# Mutating a nanobody against a Bacillota PIN domain-containing protein

The target is a PIN domain-containing protein from Bacillota.

Target sequence: MRILIDTNVIMDIIQRREPFFADSYQAFRKAIENDVECLISASAATDIFYILRKAFQSAQKAKDRIEQLSQLVTFADVQSVDIHTALMRSMPDFEDAVVDAVAERNGASYILTRNIKDFAGSSVPAITPTEFLKK

Starting nanobody, numbered sequentially along the chain: QVQLQESGGGLVQAGGSLRLSCAASGSISSFSSNDWDRQAPGKQRELVATINSRGATDYADSVKGRFTISRDNAKNTVYLQMNSLKPEDTAVYYCNAEYNNLLWDRETYWGQGTQVTVSS

All structures and binding effects described here are computed, and none is measured.

## D58E + R106G

D58E + R106G is predicted to make the binder stick to the target less tightly. In CDR2, E58 keeps the aspartate's hydrogen bonds to target S58 and the backbone of A59 and Q60. In CDR3, glycine removes a positive charge near target R16 and R65, but also a hydrogen bond to the target's I14 backbone. Binder T50 loses its packing on target K61 too. Either mutation could be responsible, and the starting nanobody remains the working design.

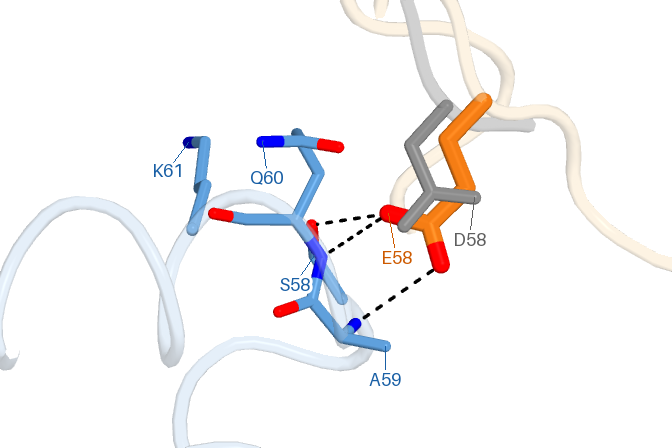
D58E beside target S58, A59, Q60 and K61, with the old side chain gray, the new one orange and target residues blue. Throughout, dashed lines are the polar contacts of just the one model drawn; the text follows the consensus of the predictions, so the two can differ.

## S30G

The S30G mutant is predicted to bind about as strongly as the working design. Neither serine nor glycine at this CDR1 position makes lasting contact with the target, which probably explains the indifference. S30 stays.

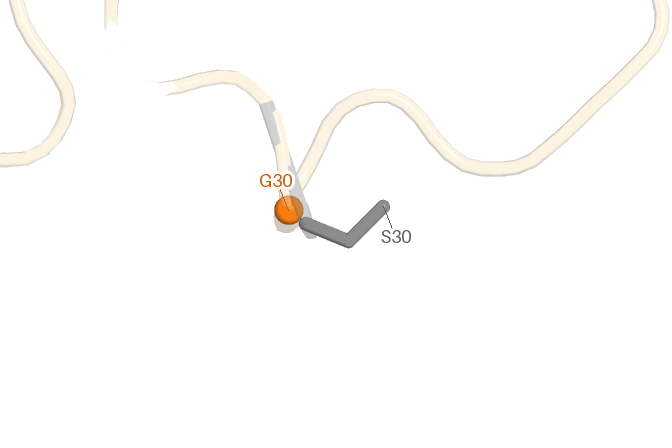
S30G, with no target residue near enough to draw.

## F31L + W104L + D105V

The predicted effect of F31L + W104L + D105V on affinity is beneficial. Binder position 31 in CDR1 stays clear of the target, but CDR3 rearranges its contacts. W104 rests on target Y25, F28 and L72, whereas L104 nestles among I13, I14, F28, Q68, L69 and L72 and hydrogen-bonds through its backbone to R65. V105 covers target F21 and Y25, where aspartate makes no steady contact. Binder E107 gains a salt bridge to target R16, while binder E98 loses one to R65.

Leucine may fit between these helices better than a broad indole, and valine suits aromatic neighbors better than a carboxylate, though their contributions cannot be separated. All three mutations enter the working design.

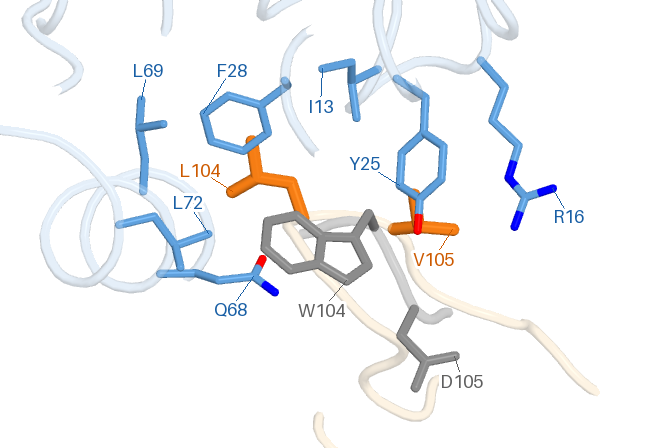
W104L and D105V among target I13, R16, Y25, F28, Q68, L69 and L72.

## N52D + R54Q + L104V

If the binder takes on N52D + R54Q + L104V, its predicted engagement with the target is severely impaired. No reliable binding arrangement emerges, so explanations rest on the old contacts. In CDR2, N52 hydrogen-bonds to target D64, which an aspartate could repel, and glutamine cannot reproduce R54's salt bridges to target D64 and E67. Valine may also be too short for L104's pocket. The mutant is discarded.

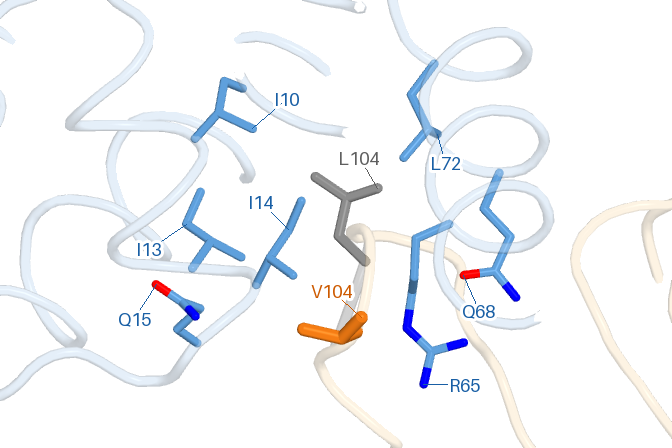
L104V near target I10, I13, I14, R65, Q68 and L72.

## R54H + L103P + R106M

R54H + L103P + R106M likely leaves complex formation about unchanged. H54 gives up the salt bridges. L103 lies against target Y25, F28, R29, I32 and L72, whereas proline only grazes the surface. M106 still leans on target R65, without arginine's like charge or its backbone hydrogen bond to R16. The lost contacts may matter little, or relief of repulsion may offset them. The working design is unchanged.

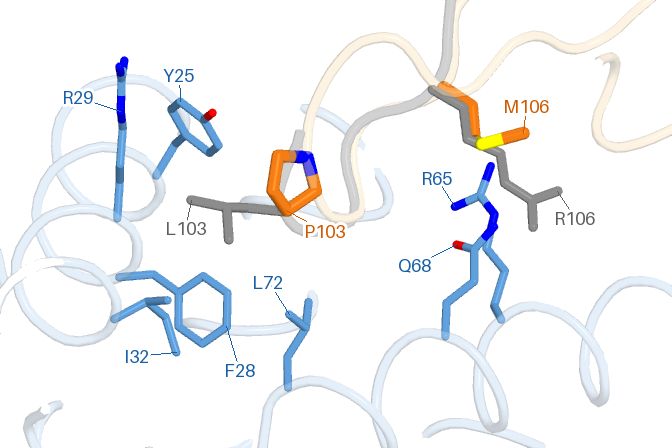
L103P and R106M with target Y25, F28, R29, I32, R65 and L72.

## R54G

Following R54G, the binder is expected to bind about as strongly as before. The salt bridges to target D64 and E67 disappear, so this single mutation suggests that they add little. Such pairs often repay little more than the cost of shedding water. R54 nevertheless stays.

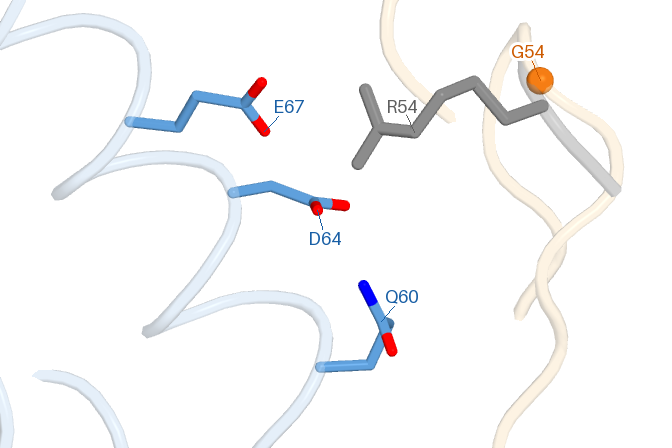
R54G opposite target Q60, D64 and E67.

## L103M

Put simply, L103M leaves the binder's predicted grip much as it is. Methionine keeps the packing on target Y25, F28 and I32 but loses R29 and L72, and binder E107's salt bridge to target R16 lapses. Position 103 appears tolerant of different nonpolar shapes. Leucine is retained.

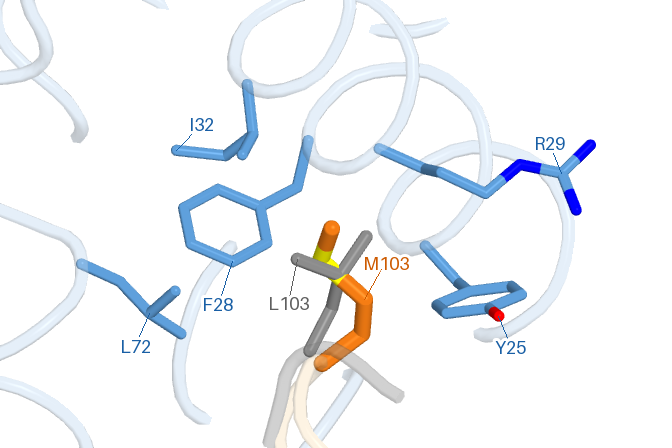
L103M against target Y25, F28, R29, I32 and L72.

## T50R + L102F

The T50R + L102F mutant is predicted to bind far more weakly than the working design. The modelled complex is too uncertain to reveal new contacts. T50 in CDR2 rests against target K61, so arginine would bring bulk and positive charge up to a lysine. L102 in CDR3 only brushes target Y25, and phenylalanine might crowd the loop. Neither explanation is tested alone, and both mutations are dropped.

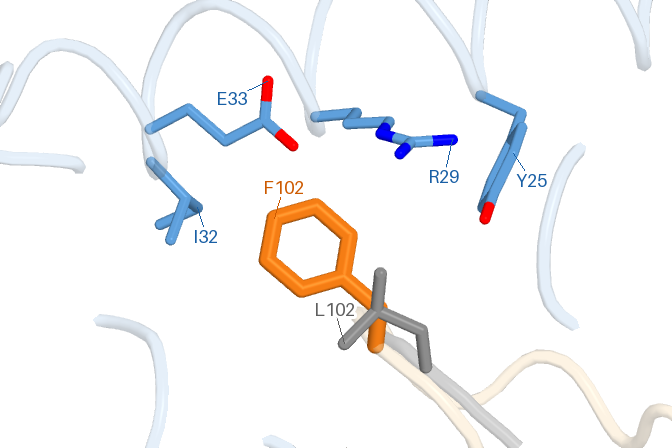
L102F near target Y25, R29, I32 and E33.

## A56I

The expected effect of A56I on affinity is favorable. Both side chains at this CDR2 position pack on target Q60, and the only other change is that binder D58 stops packing on target S58. The contacts therefore do not explain the gain, although isoleucine may cover more of the glutamine's methylene groups. A56I joins the working design.

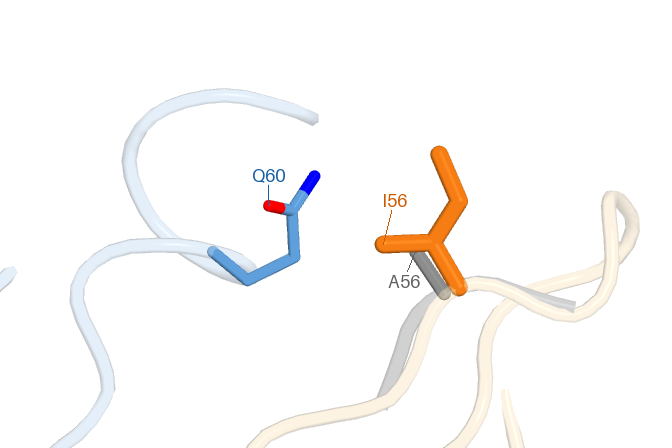
A56I beside target Q60.

## R54Y + V105Y

With R54Y + V105Y, engagement with the target will likely be impaired. Y54 merely skims target E67 in place of a salt bridge. Y105 keeps target F21 and reaches R16 with packing and a hydrogen bond, but abandons Y25. Since R54G is tolerated, the lost salt bridge is an unlikely cause, and one or both bulky rings may fit poorly. Neither is kept.

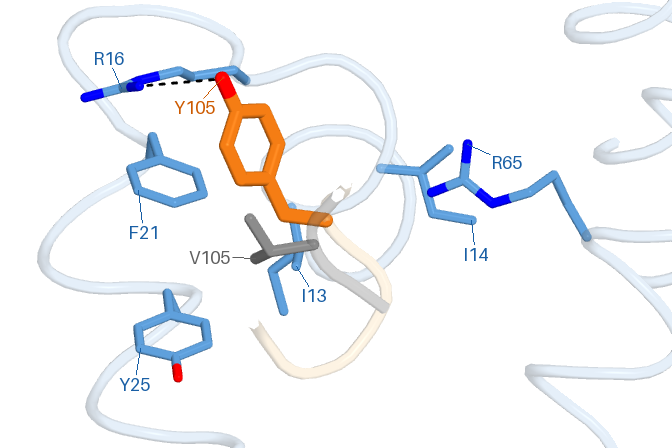
V105Y among target I13, I14, R16, F21, Y25 and R65.

## L104I + V105P

L104I + V105P likely disfavors complex formation. P105 preserves the packing on target F21 and Y25, but I104 leaves leucine's pocket and only just reaches Y25. Binder L103 slips off target Y25, F28 and R29, and new hydrogen bonds from binder N100 to target R65 and Q68 apparently do not compensate. Isoleucine branches nearer the backbone than leucine, which may spoil the fit, though proline could also reshape the loop. The working design stands.

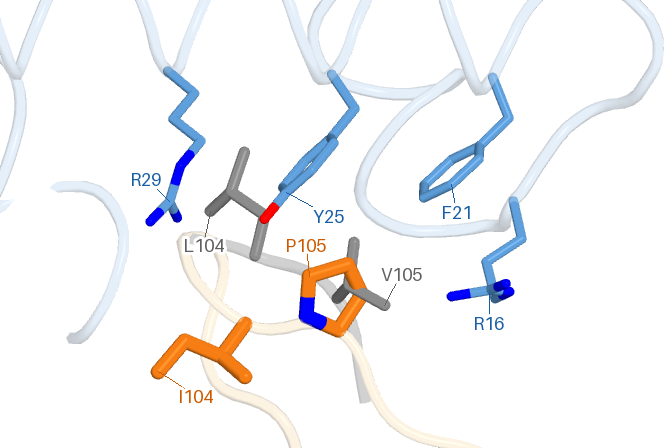
L104I and V105P near target R16, F21, Y25 and R29, with the old binder laid onto the new pose.

## S33R + D58P + E107P

Following S33R + D58P + E107P, predicted binding is much weaker. No trustworthy complex is obtained. Proline cannot supply binder D58's side-chain hydrogen bonds to the target's S58–Q60 segment. S33 in CDR1 lightly touches target K61, which could repel an arginine. E107 has only marginal contact with target R16, but proline there might distort CDR3. All three are rejected without a clear culprit.

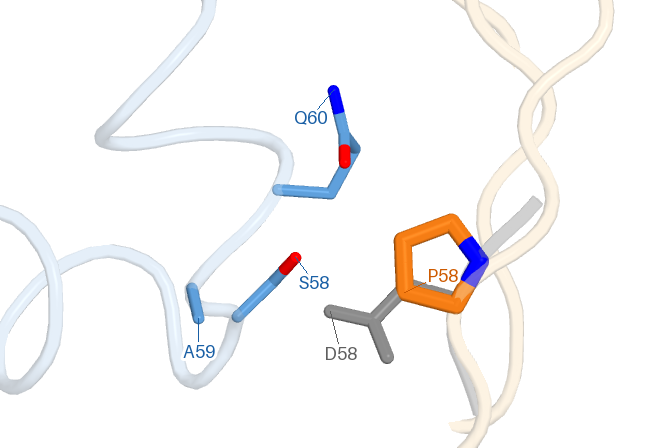
D58P beside target S58, A59 and Q60, with the mutant laid onto the earlier design's pose.

## L104T + R106W

In the prediction, L104T + R106W loosens the binder's hold on the target. W106 packs on target I14 and R65, but T104 vacates the pocket and only grazes Y25. Binder L103 and V105 also lose some packing. Like valine and isoleucine, threonine is β-branched, suggesting that this shape suits position 104 poorly, although each comes with other mutations. The pair is discarded.

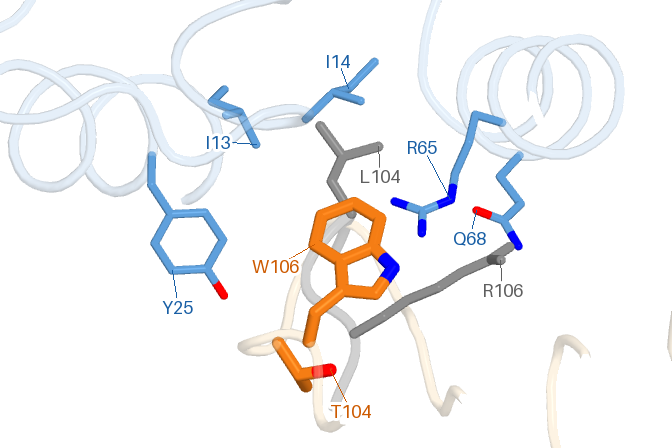
L104T and R106W near target I13, I14, Y25, R65 and Q68, with the old binder laid onto the new pose.

## D58K + E98Q

The D58K + E98Q mutant is expected to bind far less strongly than the working design. Its placement on the target is unresolved. Lysine cannot accept hydrogen bonds from the target's A59 and Q60 backbone as aspartate can, and E98Q removes a CDR3 negative charge near target K61. Because E98 hardly touches that lysine, D58K is the likelier cause, though it is not isolated. Neither is carried forward.

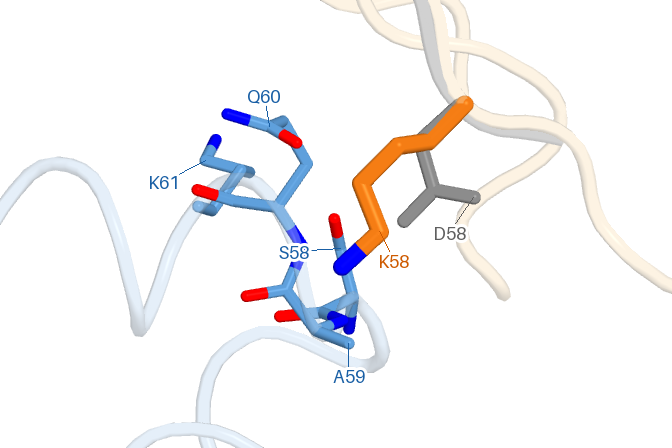
D58K beside target S58, A59, Q60 and K61, with the mutant laid onto the earlier design's pose.

## L102G + R106T

The computed effect of L102G + R106T on affinity is beneficial. T106 keeps the backbone hydrogen bond to target R16 while shedding both the packing and the like charge at R65. Position 102 trades faint contact with target Y25 and R29 for faint contact with L72. Binder N101 gains a hydrogen bond to target Y25, although binder L103 and L104 lose some packing.

Glycine may let the loop settle differently. Charge relief could help too, but it cannot be the whole explanation, since the mutants carrying G106, M106 or W106 show no gain. Both mutations are adopted.

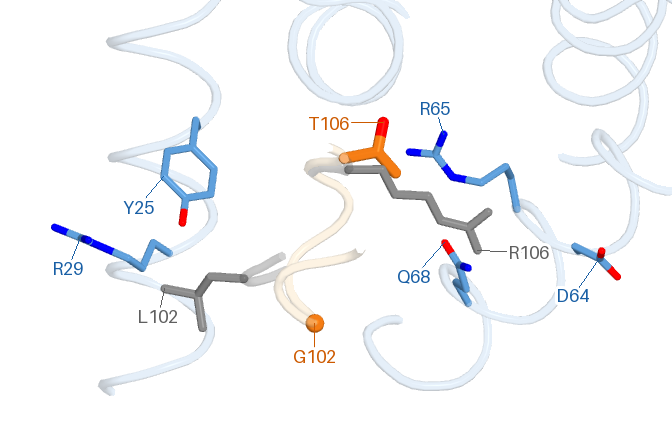
L102G and R106T with target Y25, R29, D64, R65 and Q68.

## The resulting design

The best design combines F31L + A56I + L102G + W104L + D105V + R106T. It is predicted to bind far more strongly than the starting nanobody, with a confidently modelled interface.

Final sequence: QVQLQESGGGLVQAGGSLRLSCAASGSISSLSSNDWDRQAPGKQRELVATINSRGITDYADSVKGRFTISRDNAKNTVYLQMNSLKPEDTAVYYCNAEYNNGLLVTETYWGQGTQVTVSS

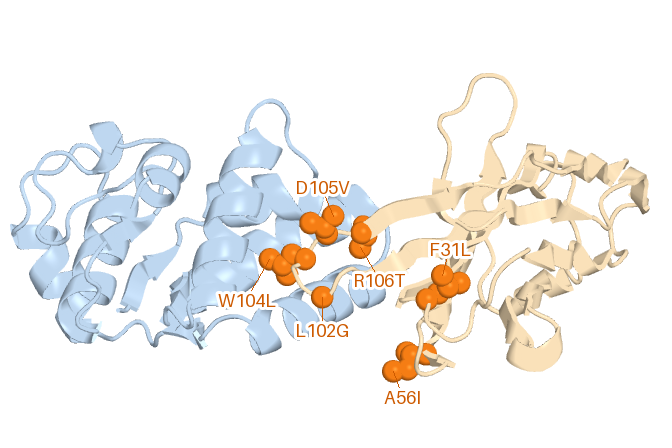
The final complex, with the target pale blue, the binder pale orange and side chains differing from the start as orange spheres.

## What the target wants from a binder

The predictions favor moderately sized nonpolar side chains at the CDR3 tip. Binder L104 sits against target F28, L69 and L72, and V105 covers F21 and Y25. Position 103 packs on target Y25, R29 and I32 but tolerates substitution. Glycine at 102 and threonine at 106 are favored as a pair.

On the polar side, the predictions favor binder D58 hydrogen-bonding to target S58–Q60, with isoleucine at 56 against Q60. The final model also places binder D35, T50 and E98 around target K61, N52 against D64, and E107 against R16. Binder R54's salt bridges appear dispensable, and position 30 accepts serine or glycine.

The predictions discourage β-branched residues at 104, replacing D58, positive charge near target K61 and negative charge facing target D64. Each warning comes from combined mutations, so it is less certain than the predicted benefit of A56I, which is seen alone.